# Editing an antibody Fv against a Longimicrobium TIGR03067 protein

The target was a TIGR03067 domain-containing protein from Longimicrobium.

Target sequence: MPDRASAMLRALAGNWRLDPARPELEAVFGDVALTITPGGEVLYAMRDGSAAVELHAVVVIENGRAWMDAGGGEMSPLVLTDDGFLLMDEGEAQAAFVRAR

Starting Fv, with heavy (HC) and light (LC) chains each numbered sequentially: VH: DVQLVESGGGLVQPGGSRKLSCAASGFTFSRYAMHWVRQAPEKGLEWVAYIRPLGDEAYYADTVKGRFTISRDNPKNTLFLQMTSLRSEDTAMYYCARLYINLSRLIVAMDVWGAGTTVTVSS VL: DIQLTQSPASLAVSLGQRVTISCRASESLSEVLGLLFQWYQQKPGQPPKLLIYAASNLYSGVPARFSGSGSGTDFSLNIHPVEEDDIAMYFCQQGSSTPATFGGGTKLEIK

All structures and outcomes described here came from computation, and none was measured.

## 1. HC serine 104 to glycine

Changing HC serine 104 to glycine, in CDR-H3, weakened the modelled interaction. Serine had rested against target Phe29 and Glu90, whereas glycine only grazed target Asp89 and Ala93. The Fv shifted, and HC Leu103 lost its packing and backbone hydrogen bond with target Glu90. A new salt bridge from HC Arg52 to target Glu41 and a hydrogen bond from HC Tyr100 to target Glu74 apparently did not compensate.

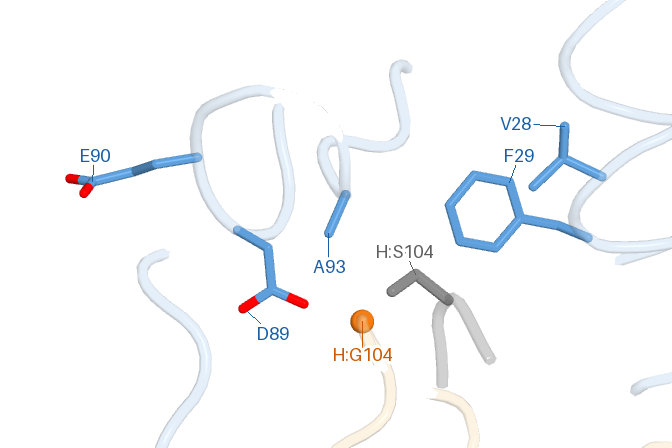
HC serine 104 (gray) to glycine (orange), with target Phe29, Asp89, Glu90 and Ala93 in blue. Each close-up shows one of several predicted models, with close polar atoms joined by dashes; the discussion ignores those that don't recur across predictions.

## 2. LC glutamate 31 and valine 32 to histidine

Converting both LC glutamate 31 and valine 32 to histidine was predicted to be advantageous, and this mutant became the baseline. Both original CDR-L1 residues had made backbone hydrogen bonds to target Asp48, and the valine had lain against target Met46, Arg47 and Asp48. Neither histidine held a lasting contact, so the contacts did not explain the gain. Removing a negative charge near target Asp48 may have helped, but neither edit was tested alone.

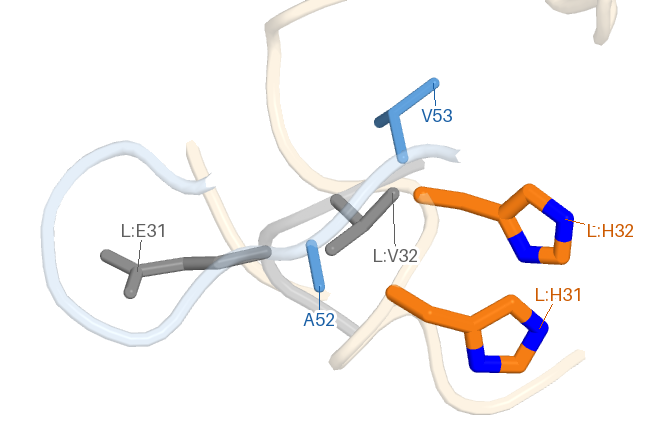
LC glutamate 31 and valine 32 to histidine near target Ala52 and Val53, with the old binder overlaid on the new pose.

## 3. LC serine 30 to glutamine

With LC serine 30 changed to glutamine, predicted binding was weaker. This CDR-L1 serine had made no consistent contact, and the longer amide only brushed target Asp48. So small a difference left the decline unexplained.

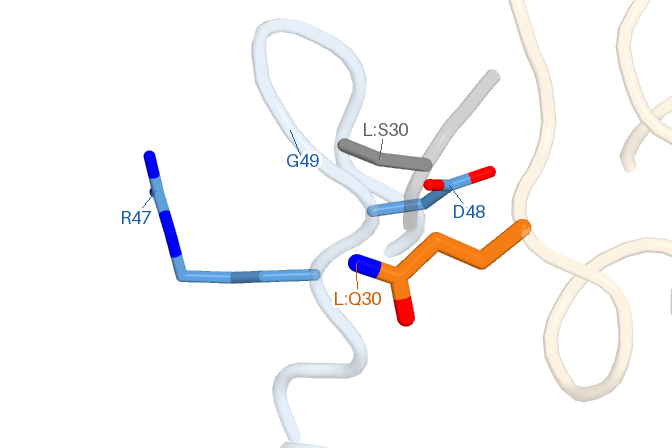
LC serine 30 to glutamine near target Arg47, Asp48 and Gly49, with the old binder overlaid on the new pose.

## 4. LC serine 30 to asparagine

The edit of LC serine 30 to asparagine was expected to reduce affinity greatly. Unlike serine, asparagine packed against target Asp48 and hydrogen-bonded to it, while HC Ser104 gained contact with target Ala93. However, HC Leu103 lost its packing and backbone hydrogen bond with target Glu90. The local gain in CDR-L1 may have come at the expense of how CDR-H3 was seated.

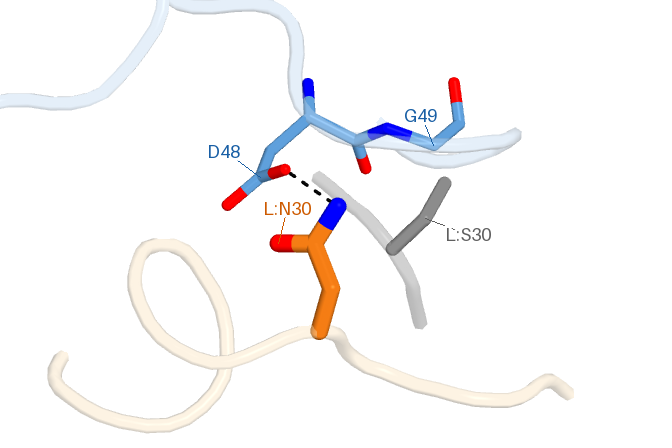
LC serine 30 to asparagine near target Asp48 and Gly49, with the old binder overlaid on the new pose.

## 5. HC leucine 103 to arginine, LC serine 96 to histidine

Changing HC leucine 103 to arginine and LC serine 96 to histidine gave a mutant far inferior by the score. The leucine had packed against target Tyr44 and Glu90, while the CDR-L3 serine had only skimmed target Glu54. The mutant could not be placed reliably on the target. A charged arginine may have suited the leucine's largely hydrophobic surroundings poorly, although either edit could have contributed.

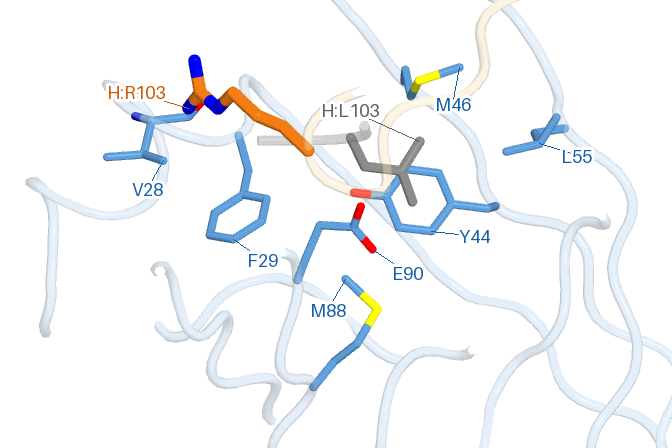
HC leucine 103 to arginine, superimposed on the earlier pose, among target Phe29, Tyr44, Met88 and Glu90.

## 6. LC histidine 31 to aspartate, leucine 35 to lysine

The modelled interaction got weaker on changing LC histidine 31 to aspartate and LC leucine 35 to lysine. Aspartate made a backbone hydrogen bond to target Asp48 that histidine had lacked, and LC Leu33 settled against target Met46. Lysine lost the leucine's faint contacts with target Met46 and Asp48. Returning an acid to this acidic neighbourhood, or removing a nonpolar side chain, might have outweighed the gains.

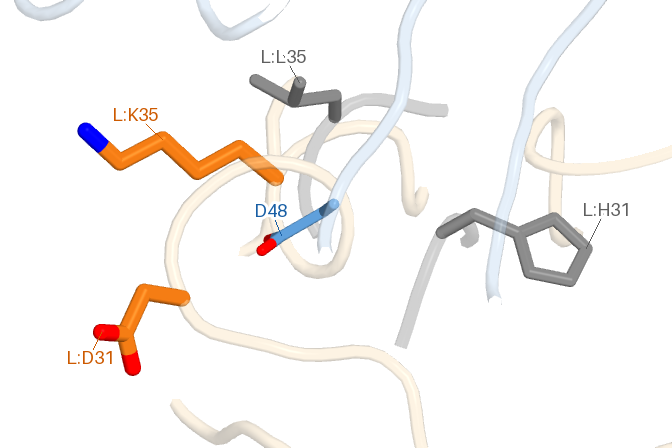
LC histidine 31 to aspartate and leucine 35 to lysine near target Asp48, with the old binder overlaid on the new pose.

## 7. HC leucine 99 to serine, LC serine 97 to aspartate

Together, HC leucine 99 to serine and LC serine 97 to aspartate were predicted to be severely damaging. The CDR-H3 leucine had lightly touched the target loop from Ala70 to Gly73, and the CDR-L3 serine had had no regular partner. No dependable pose emerged. The leucine may have supported the shape of CDR-H3, but its loss could not be separated from the added charge.

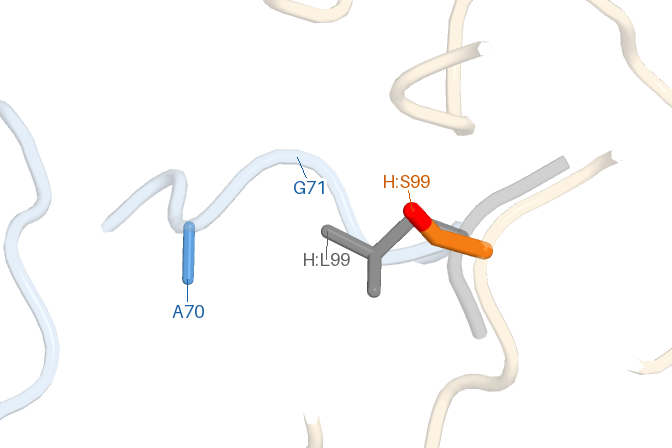
HC leucine 99 to serine, superimposed on the earlier pose, beside target Ala70 and Gly71.

## 8. HC tyrosine 100 to methionine, leucine 106 to phenylalanine

Predicted binding was much weaker after changing HC tyrosine 100 to methionine and HC leucine 106 to phenylalanine. The original residues had made only glancing contacts, with target Gly72 and Phe29 respectively, and the mutant's placement was uncertain. Such light contacts hardly accounted for the loss, which may instead have reflected altered packing within CDR-H3.

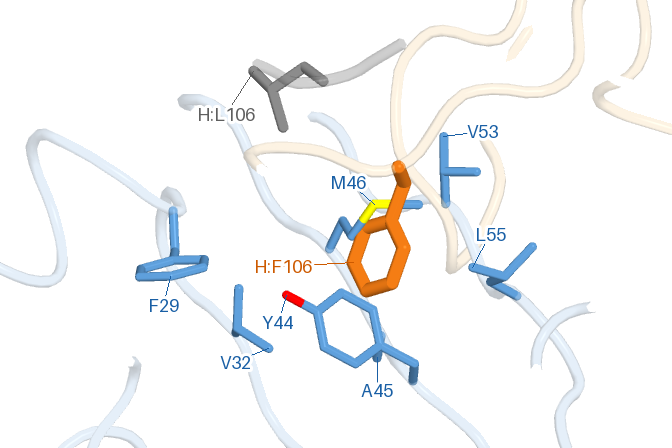
HC leucine 106 to phenylalanine, superimposed on the earlier pose, near target Phe29, Tyr44, Met46 and Leu55.

## 9. HC serine 104 to alanine

The edit of HC serine 104 to alanine was predicted to be tolerated, with essentially no change, and the baseline kept serine. Alanine preserved the packing against target Phe29 and added contact with target Glu90. This suggested that a methyl group filled the site adequately and that the hydroxyl was dispensable in this baseline.

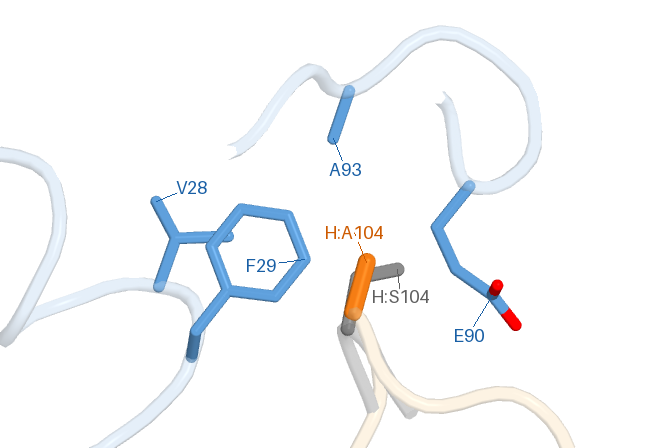
HC serine 104 to alanine, with target Val28, Phe29, Glu90 and Ala93.

## 10. HC asparagine 102 to aspartate, LC histidine 31 to glutamate

Combining HC asparagine 102 to aspartate with LC histidine 31 to glutamate was expected to reduce affinity sharply. The CDR-H3 asparagine had just reached target Glu90, and the histidine had held no stable contact. The mutant yielded no trustworthy pose. Both edits added negative charge, so repulsion from target Glu90 or Asp48 was a plausible cause.

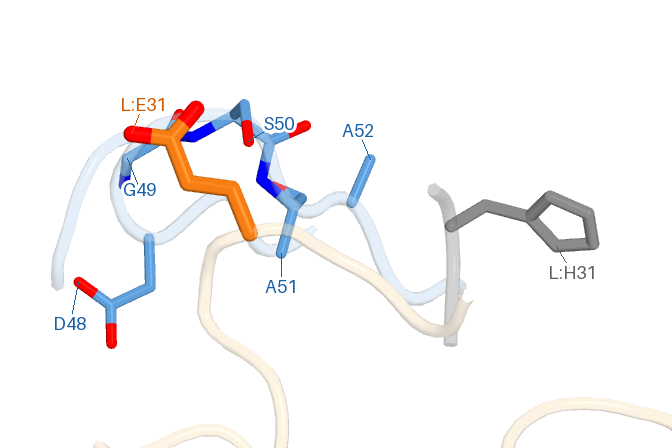
LC histidine 31 to glutamate, superimposed on the earlier pose, beside target Asp48 through Ala52.

## 11. HC serine 104 to asparagine

Changing HC serine 104 to asparagine made the modelled interaction far weaker. Serine had fitted against target Phe29, but the new complex was too uncertain for contacts to be assigned. Since alanine had been tolerated, the amide was probably too bulky for this space.

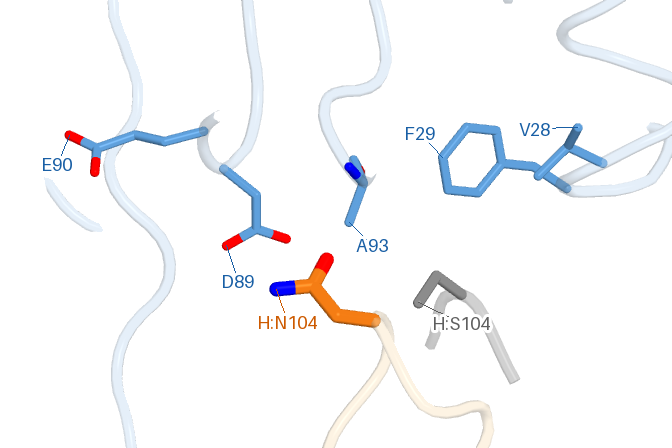
HC serine 104 to asparagine, with target Phe29, Asp89, Glu90 and Ala93.

## 12. HC tyrosine 100 to arginine

The mutant carrying HC tyrosine 100 to arginine was markedly inferior by the score. Tyrosine had only grazed target Gly72, yet with arginine the Fv found no convincing position. Both mutants lacking this tyrosine fared badly, consistent with its ring bracing CDR-H3, although only this one isolated the position.

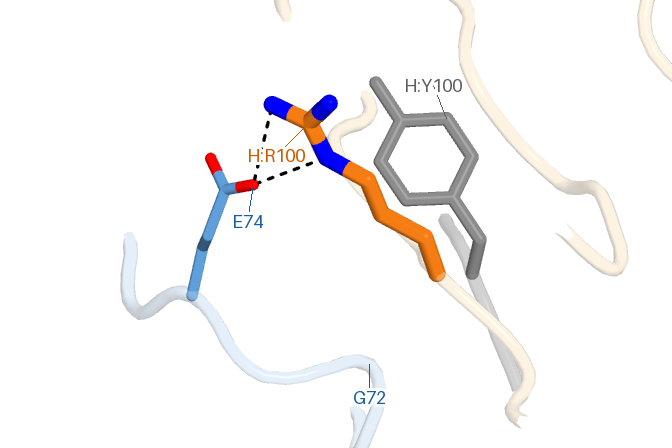
HC tyrosine 100 to arginine, with target Gly72 and Glu74.

## 13. HC serine 104 to glycine

Repeated on the baseline with the two LC histidines, HC serine 104 to glycine was predicted to be highly damaging. Where serine had met target Phe29, no reliable arrangement could now be modelled. Glycine offers no side chain for packing and frees the backbone, and either property could have explained its difference from alanine.

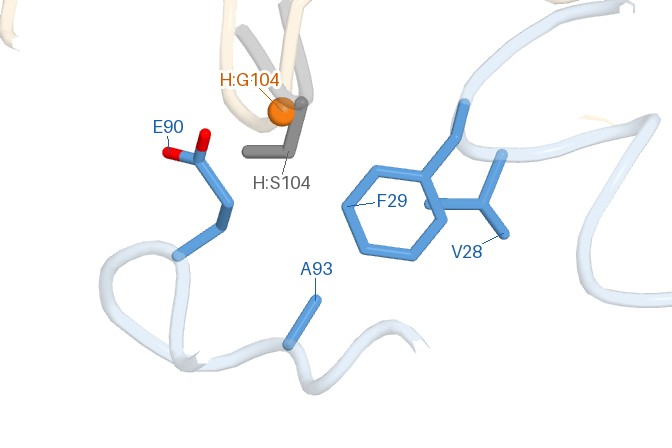
HC serine 104 to glycine, with target Val28, Phe29, Glu90 and Ala93.

## 14. HC tyrosine 32 and leucine 99 to asparagine

Converting both HC tyrosine 32 and leucine 99 to asparagine left predicted binding much weaker. The CDR-H1 tyrosine had lain against target Gly72 and Gly73, and the leucine had skirted the same loop. The mutant's pose was unresolved. Glycines expose backbone that a flat ring can cover, and two smaller polar residues may have dismantled that complementary surface; their separate effects were unknown.

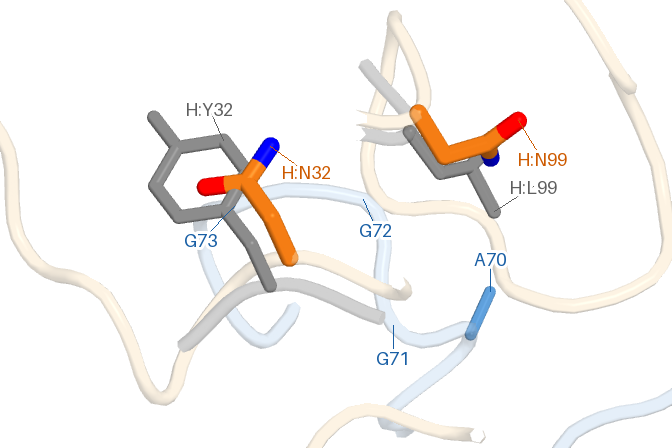
HC tyrosine 32 and leucine 99 to asparagine, superimposed on the earlier pose, beside target Ala70 through Gly73.

## 15. HC proline 53 to asparagine

The edit of HC proline 53 to asparagine, in CDR-H2, was expected to enhance affinity, and it joined the LC histidines in the baseline. Asparagine kept the proline's packing against target Gly71 and added a hydrogen bond to target Asp69, although HC Ala33 stopped packing against target Gly71. An amide can donate a hydrogen bond where proline cannot, which probably accounted for the gain.

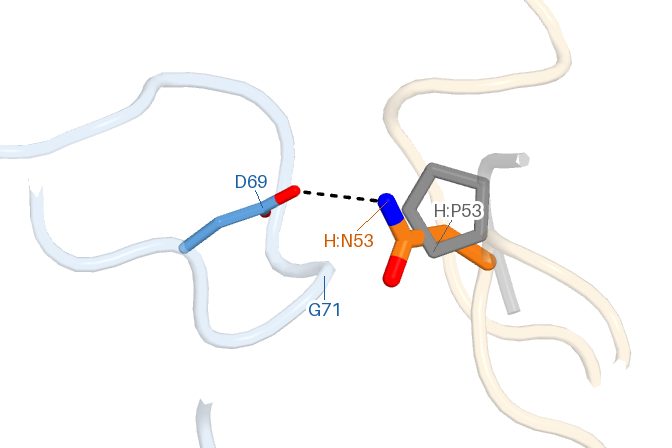
HC proline 53 to asparagine, with target Asp69 and Gly71.

## 16. HC isoleucine 101 to alanine

Trimming HC isoleucine 101 to alanine greatly weakened the modelled interaction. This CDR-H3 isoleucine had spanned target Leu55, Ala70 and Gly72, sharing a backbone hydrogen bond with the last; alanine merely brushed that glycine. HC Leu103 also lost its hold on target Glu90, and HC Ser104 its packing against target Phe29. HC Arg52 gained contacts with target His56 and Ala57, but HC Asp56 approached the like-charged target Glu41. The branched hydrophobic side chain appeared to anchor much of CDR-H3.

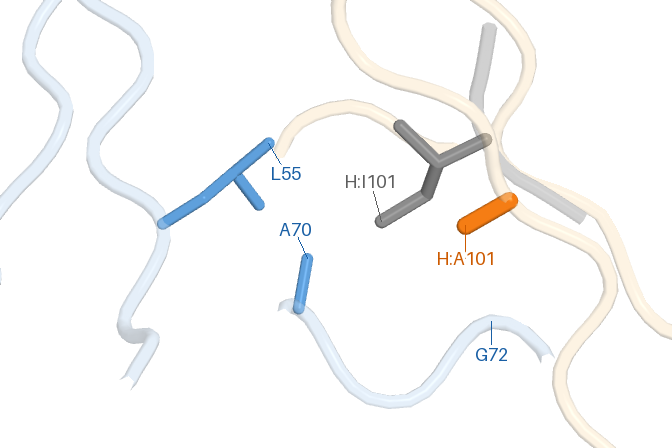
HC isoleucine 101 to alanine, with target Leu55, Ala70 and Gly72.

## 17. HC serine 104 to glycine, LC leucine 35 to lysine

Pairing HC serine 104 to glycine with LC leucine 35 to lysine proved far inferior by the score. In this baseline, serine had packed against target Phe29 and Glu90 and hydrogen-bonded to the latter's backbone; glycine retained only faint contact with both. The Fv shifted, and HC Leu103 gained packing against target Leu55. Neither residue at LC position 35 engaged the target consistently. Earlier mutants implicated the glycine, though lysine could have contributed.

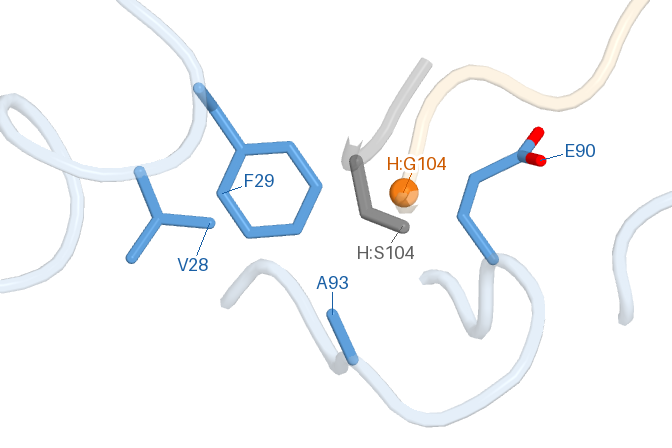
HC serine 104 to glycine beside target Val28, Phe29, Glu90 and Ala93.

## The final design and what the target favored

The best design was mutant 15, which carried HC proline 53 to asparagine, LC glutamate 31 to histidine and LC valine 32 to histidine. Its predicted binding was far stronger than that of the starting Fv, and its interface was modelled with moderate confidence.

Final sequence: VH: DVQLVESGGGLVQPGGSRKLSCAASGFTFSRYAMHWVRQAPEKGLEWVAYIRNLGDEAYYADTVKGRFTISRDNPKNTLFLQMTSLRSEDTAMYYCARLYINLSRLIVAMDVWGAGTTVTVSS VL: DIQLTQSPASLAVSLGQRVTISCRASESLSHHLGLLFQWYQQKPGQPPKLLIYAASNLYSGVPARFSGSGSGTDFSLNIHPVEEDDIAMYFCQQGSSTPATFGGGTKLEIK

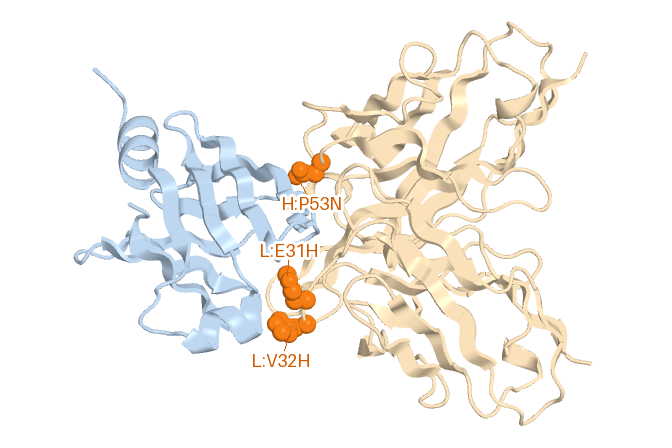
The final complex, with the target in pale blue, the binder in pale orange and the side chains that differ from the start as orange spheres.

The predictions favored a heavy chain that gripped the target's glycine-rich loop. HC Arg31, Ala33 and Ile101 made backbone hydrogen bonds to target Gly73, Gly71 and Gly72 respectively, while aromatic HC Tyr32 covered the loop. A hydrogen-bond donor at HC position 53 suited target Asp69, and HC Arg52 formed a salt bridge with target Glu41.

In CDR-H3, they favored substantial hydrophobic side chains: HC Ile101 and Val108 against target Leu55, and HC Leu103 against target Tyr44. HC position 104 called for a small side chain, serine or alanine, beside target Phe29, and HC Tyr100 was best retained despite its slight contact.

In the light chain, the favored combination was serine 30 with histidines 31 and 32. In the final model, LC Ser30 and the backbone of LC His31 hydrogen-bonded to target Asp48, while LC Leu36 covered target Met46 and Val53.

The predictions argued against glycine or asparagine at HC position 104, alanine at HC position 101, arginine at HC position 100 and amides at LC position 30. Less certainly, because the evidence came from paired edits, they also disfavored polar residues at HC positions 99 and 103, lysine at LC position 35, and added acids near target Asp48 and Glu90.